Substitutions in a minibinder designed against a tRNA-modifying enzyme

Target, tRNA-uridine aminocarboxypropyltransferase from Paraglaciecola: MNRVICHHCDYPQSVCICDLLCSVHSAQKIIILQHPSEVNHAKNSAKLIRLCVPNSEIWVGENPKDFSLLISWINAQQESACLVYPNDNSKPLETTISRERCAPPALILLDATWRKAYKLWMNNPWLHTLPAWHFIHPPKSQYRIRKTSVTGGLSTLEALAYTLHFTQGIDTTPLLSTFTQMQERVFARQLASQQVKSQG

Starting binder, 81 residues: MELEGNIPMAGPALYWLLINGEEFDTLEELVEEAEANHRLQFFDPEYLDPPDEEDYALFEEAMAIFRRLAREYLAERRARQ

Folding the sequences together gives this model.
């Protein structure tokens, strides 16, 4: 392992990705609720969101007390933040946006595996009153390095990119390109091993 | 297909089916592939904390929901022909 870490992108200098980063400007504040199990996960996609999306924040926690300042900020807004997570209150993003043309002041995404995202949902009843979206035409994932994301949908980064396309019409191709190029550079050995095994 | 029941448990199952379902022809193929992938997604072997009985019960619920959705998906696909 390279002991020298780039202080900007937080990857080893030998596989530094600063040259791959982009800037995606969102008028909506982007709020990532990150389960503590993701904080040090080498393959987590939320780090790239923080690096590439200036109007983004990561909030680490499990329970409402961990999010008290965020909850206060949300409740102070004149319009509600919107949760991107399938639940009893969610509506299809793809058809709702075109019909209602709404752009909430903030988007909330859950950064966790399925099991942990469900626990975040259950432990945080304040999420249950928010308007919410789910996807009915999700794109195929480009998250090749982490099996836990492939079968249930998109990485957090890909879910954000998809949502921003509908809510703001933003070209998120640069963000998706950064994501795929990071995986190819930083995890080259893993990807090469996966290709050999699938051919075997 | 319409989200009903325990929707947070249904969502990832529905997403998988919408993304991958056209690649498989039978319920058994869908369930076999989905179970392997859902188990990885649900339990994540890279986590250090072991699953408990509630986690296993939730997984069984997720797979029951998936099986129902997969049947509906295949029926709707057949009706489009």

The site comprised a target helix bearing W114, R115, K116, Y118 and K119, together with neighbouring loops. Binder helix 1 stretched from target Y85–D88 to target F135–K140, helix 2 met target W114, and the following loop and helix 3 offered acidic side chains to the target's basic ones. All structures and binding outcomes here were predictions from modelled interfaces, not measurements. Each round altered the best design so far, called the baseline.

Round 1 introduced Y15→I in binder helix 1, where the tyrosine lay against target F135 and P138 and hydrogen-bonded to the F135 backbone. Once it was introduced, the predicted interaction weakened greatly. The variant could not be placed reliably on the target, so its contacts offered no explanation.

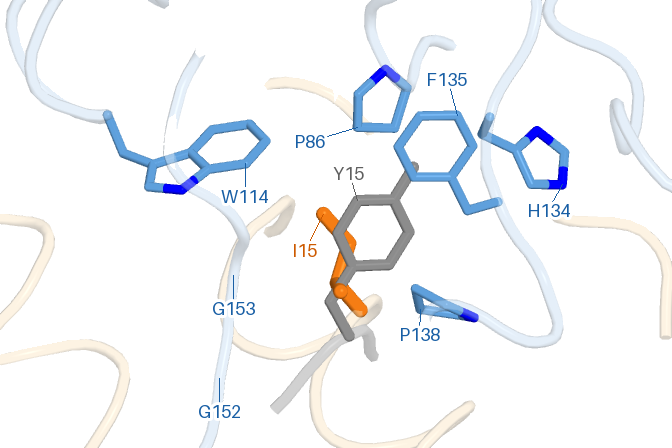
Y15→I near target F135 and P138, with the old side chain in gray, the new one in orange and target residues in blue. Dashes in these pictures mark polar contacts in a single prediction; only those that persist from model to model count as bonds in the text.

Round 2 combined I7→V and P8→L in helix 1. I7 had touched target P86, N87 and D88, and P8 target Y85, N87, Y118 and W121. Carrying both, the modelled complex appeared far less stable than the baseline. Its arrangement was uncertain, and neither substitution could be blamed individually.

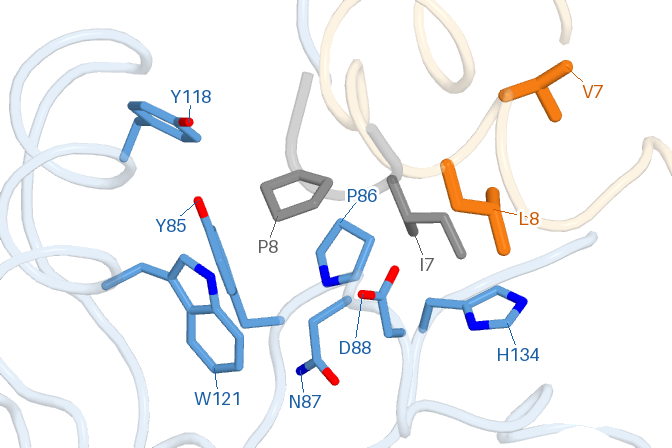
I7→V and P8→L, overlaid on the earlier design's pose, near target Y85, N87 and Y118.

Round 3 made Y15→F, removing the hydroxyl from the ring that met target F135 and P138. Affinity was estimated to be lower than that of the baseline. Phenylalanine kept the packing but lost the hydrogen bond to the F135 backbone, suggesting that a ring here benefited from a polar anchor.

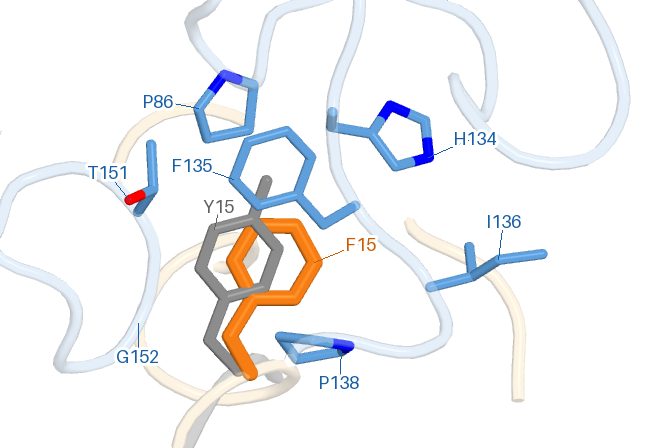
Y15→F near target F135, I136 and P138.

Round 4 tested A13→I in helix 1, where alanine only grazed target W114. The variant was expected to bind about as tightly as the baseline and was not kept. Isoleucine rested against W114 and binder N6 reached target Y118, while binder I7 left target D88. The added hydrophobic contact brought no evident net benefit.

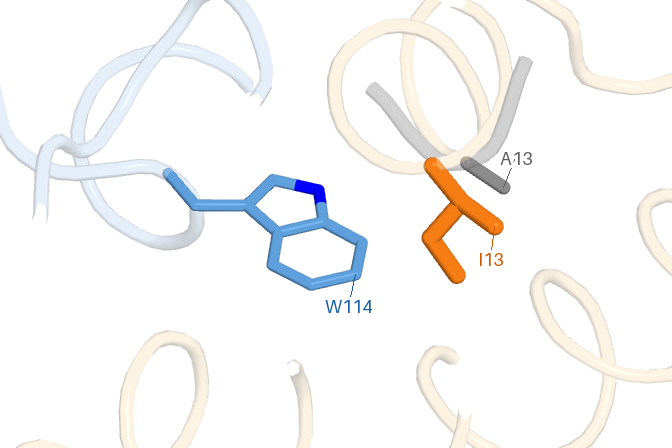
A13→I beside target W114.

Round 5 made E46→D, shortening a binder loop residue that hydrogen-bonded to target H41 and formed a salt bridge with target K43. The substitution left predicted binding essentially unchanged, and the starting design remained the baseline. Aspartate preserved only the salt bridge, so the bond to H41 probably contributed little.

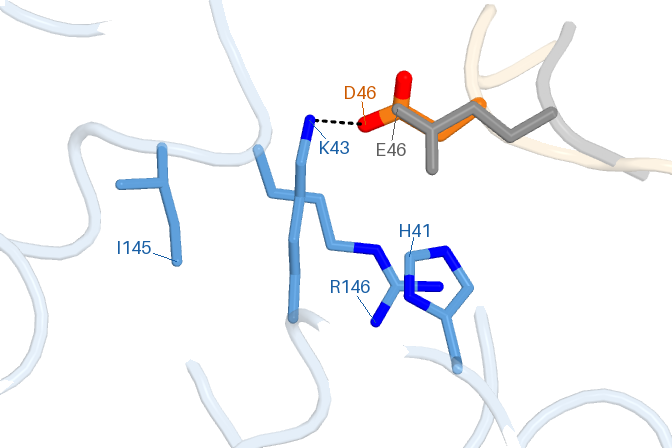
E46→D near target H41 and K43.

Round 6 introduced P12→K in helix 1, where proline lay against target W114. Predicted affinity increased, and K12 was carried forward. Lysine retained the W114 contact, while binder Q41 gained hydrogen bonds to target T113 and the W114 backbone, and binder I19 reached target G153. Some contacts lapsed, including the salt bridge from binder D44 to target R146. Lysine can lay its methylene groups against a ring and restores the backbone NH that proline lacks, which may have let the helix settle better.

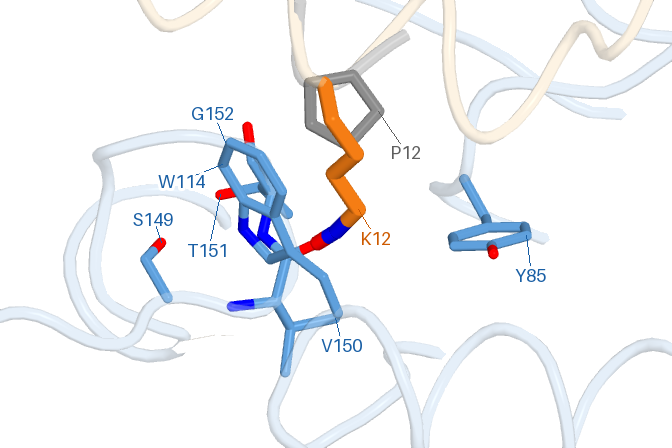
P12→K near target Y85, W114 and T151.

Round 7 placed A34→F in helix 2, at a position without a consistent target contact. With this substitution, the computed interaction weakened sharply. F34 reached target W114, as did binder M9 and A62, but binder Q41 lost hydrogen bonds to target T113 and W114, and binder F42 left W114. The added ring may have crowded its neighbours around the tryptophan.

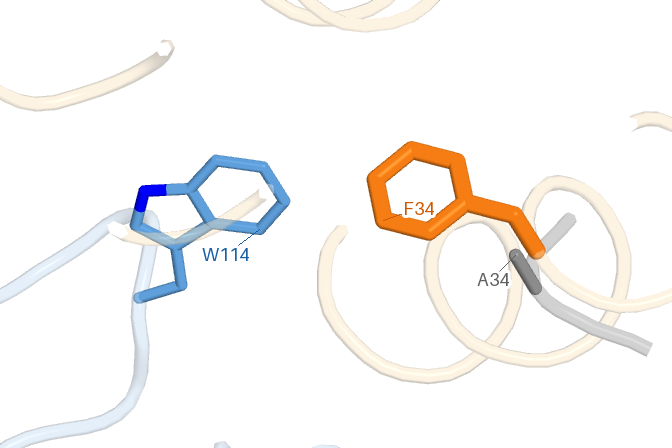
A34→F beside target W114.

Round 8 applied Y15→F to the K12 baseline, in which the tyrosine touched target P86 and F135 and bonded to the F135 backbone. The modelled complex appeared much less stable than the baseline. The ring now lay against target P138 and G152–L154, while binder I19 lost target G153 and L154. Without its hydroxyl tether, the ring apparently intruded on the space used by I19.

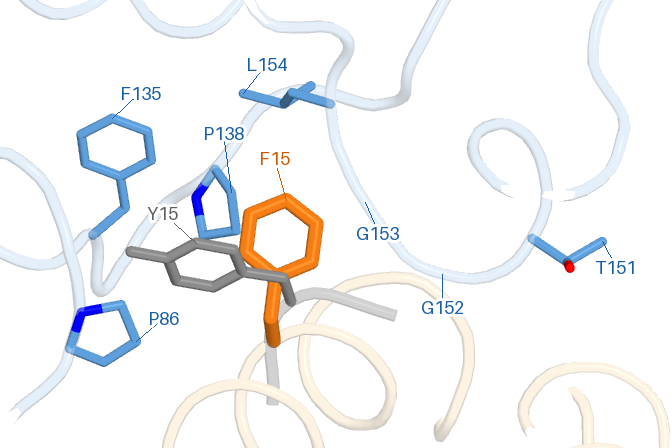
Y15→F near target F135, P138, G153 and L154.

Round 9 made I7→P at the start of helix 1, against target N87 and D88. Estimated affinity was far below that of the baseline. Proline touched the same residues, but binder P8 lost target N87 and binder I19 lost target G153 and L154. Consecutive prolines may have constrained the backbone and shifted the helix.

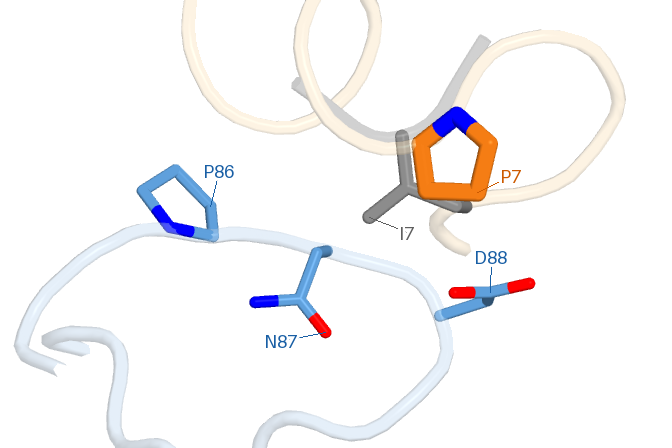
I7→P near target P86, N87 and D88.

Round 10 tested F42→D in helix 2. The phenylalanine contacted target W114 and R115, and its backbone hydrogen-bonded to R115. The variant was expected to bind more weakly than the baseline. Aspartate added a salt bridge to R115 and a hydrogen bond to target T113, but binder Q41 lost bonds to T113 and W114. The new polar contacts seemingly did not repay the loss of the ring and the disturbance next door.

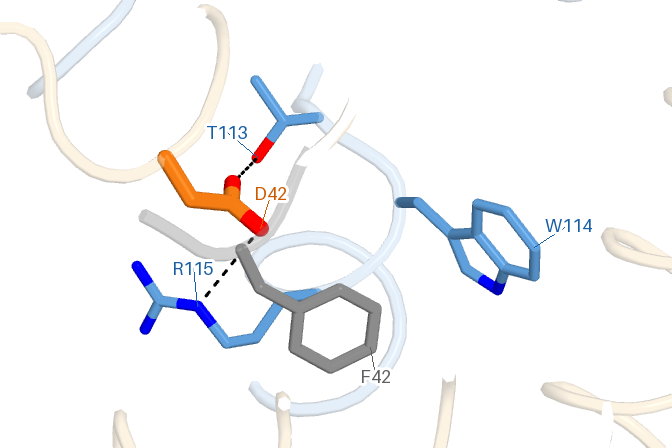
F42→D near target T113, W114 and R115.

Round 11 introduced H38→W, enlarging a helix 2 residue that leaned on target W114. The substitution greatly weakened predicted binding. The new tryptophan hardly reached W114, and binder Q41 lost its hydrogen bonds to target T113 and W114. The indole was probably too bulky for this position.

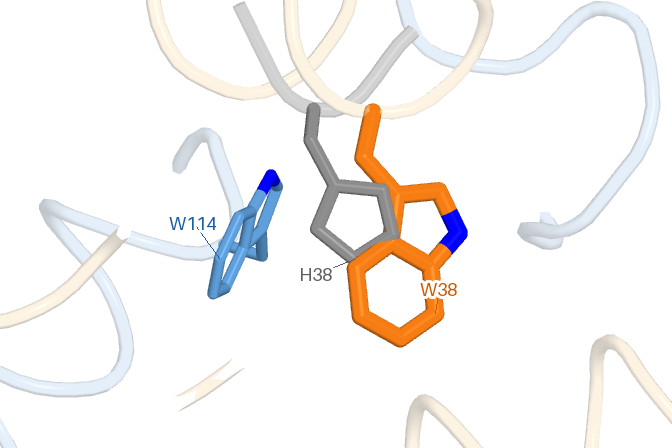
H38→W beside target W114.

Round 12 paired A34→F with H38→L. In the baseline, A34 had no lasting target contact and H38 touched target W114. Predicted affinity increased, and both substitutions joined K12 in the baseline. F34 and L38 both met W114, and binder D52 gained a salt bridge to target K119. Binder F42 left W114, but the bonds made by binder Q41 survived. Since A34→F alone had been strongly unfavorable, leucine may have made room for the ring, although H38→L was never tested alone and could have supplied the gain itself.

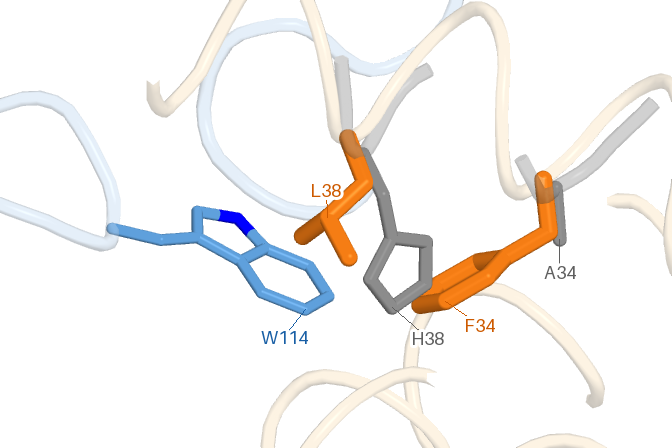
A34→F and H38→L around target W114.

Round 13 made Y15→D, replacing the tyrosine that still touched target P86 and F135 and bonded to the F135 backbone. Once aspartate was in place, the predicted interaction strengthened, and D15 was retained. It only brushed target F135 and P138, while binder L18 gained contact with target I136. These contacts did not fully explain the gain. A small polar residue may have let the helix seat where untethered hydrophobic ones did not, but isoleucine and phenylalanine had been tested on earlier baselines.

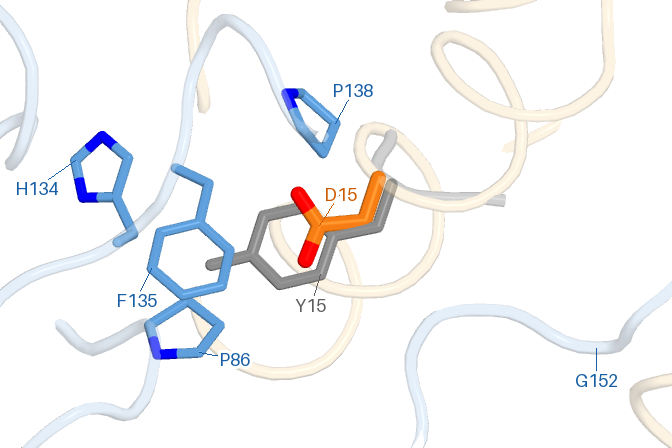
Y15→D near target P86, F135 and P138.

Round 14 tested L48→T in the binder loop after helix 2, where leucine lay against target T113 and K116. Carrying threonine, the modelled complex appeared far less stable than the baseline. T48 instead touched and hydrogen-bonded to target R115, and binder Q41 lost its backbone bond to T113. The longer, nonpolar leucine probably helped hold this loop in position.

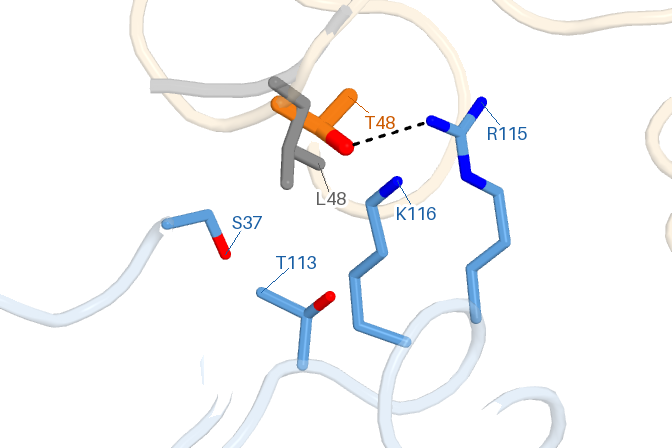
L48→T near target T113, R115 and K116.

Round 15 introduced F42→E, at a residue that now touched target R115 and bonded to it through the backbone. Affinity was estimated to be lower than that of the baseline. Glutamate formed a salt bridge with R115 and hydrogen bonds along target T113–R115, yet binder Q41 lost its bond to T113, binder W16 its bond to target T151, and binder L3 its contact with target H134. As with aspartate, the carboxylate may have competed with Q41 for T113.

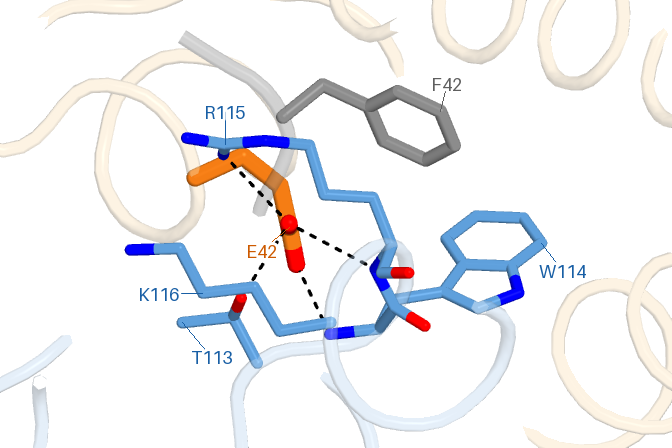
F42→E near target T113, W114 and R115.

Round 16 made M9→N in helix 1, where methionine rested on target Y118. Much weaker binding was expected than for the baseline. Asparagine gave up Y118 and hydrogen-bonded to target W114, while binder Q41 lost a bond to W114 and binder W16 its bond to target T151. A short amide was apparently a poor replacement for a flexible nonpolar chain beside these aromatic rings.

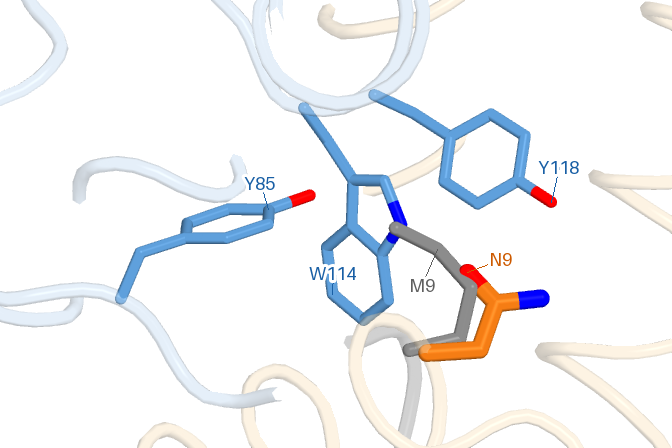
M9→N near target Y85, W114 and Y118.

Round 17 combined P8→V and N20→R in helix 1. P8 sat against target Y85, N87 and Y118, whereas N20 only skimmed target T151. Together they greatly weakened predicted binding. Valine kept the proline's partners and added target W121, and arginine made only glancing contact with target T151 and G152. Binder L3 lost target H134, and binder Q41 lost a bond to target W114. The effects of the two substitutions could not be separated.

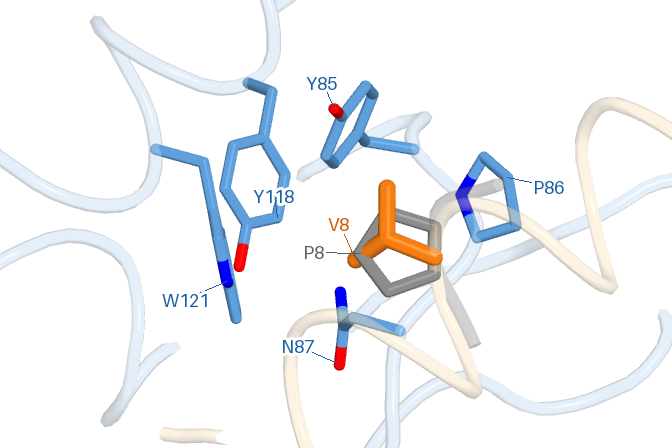
P8→V near target Y85, N87, Y118 and W121.

The best design carried P12→K, Y15→D, A34→F and H38→L, and was predicted to bind far better than the starting design, with a confidently modelled interface: MELEGNIPMAGKALDWLLINGEEFDTLEELVEEFEANLRLQFFDPEYLDPPDEEDYALFEEAMAIFRRLAREYLAERRARQ

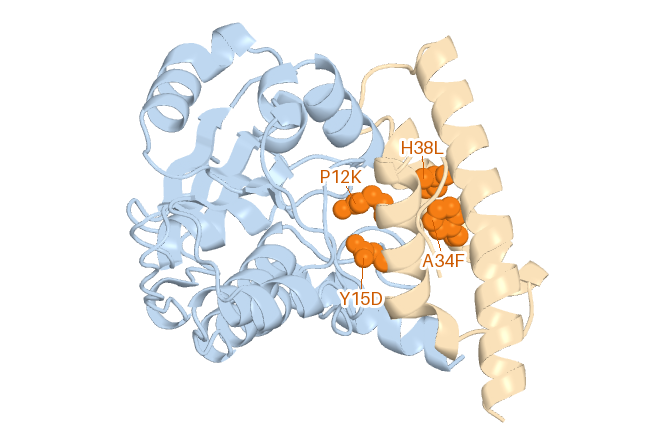
The whole final complex, with the target in pale blue, the binder in pale orange and side chains that differ from the start as orange spheres.

Overall, the predictions favored a binder that surrounded target W114 with well-fitted nonpolar surface, supplied by the chain of K12 and by F34 together with L38, while preserving the hydrogen bonds from binder Q41 to target T113 and W114. In binder helix 1, they favored I7, P8 and M9 against the target's Y85–D88 loop and Y118, and hydrophobic L18 and I19 near target P138. Position 15 was best served by aspartate, or otherwise by tyrosine with its hydrogen bond. Farther along, the preferred binder kept nonpolar F42 and L48, with acidic D49 and D55 pairing with target R115, K116 and K119.

The predictions disfavored isoleucine or phenylalanine at binder position 15, proline at 7, tryptophan at 38, F34 alongside H38, acids at 42, and the short polar residues tried at 9 and 48. New hydrogen bonds or salt bridges did not improve predicted binding when they came at the expense of existing packing and the bonds made by Q41.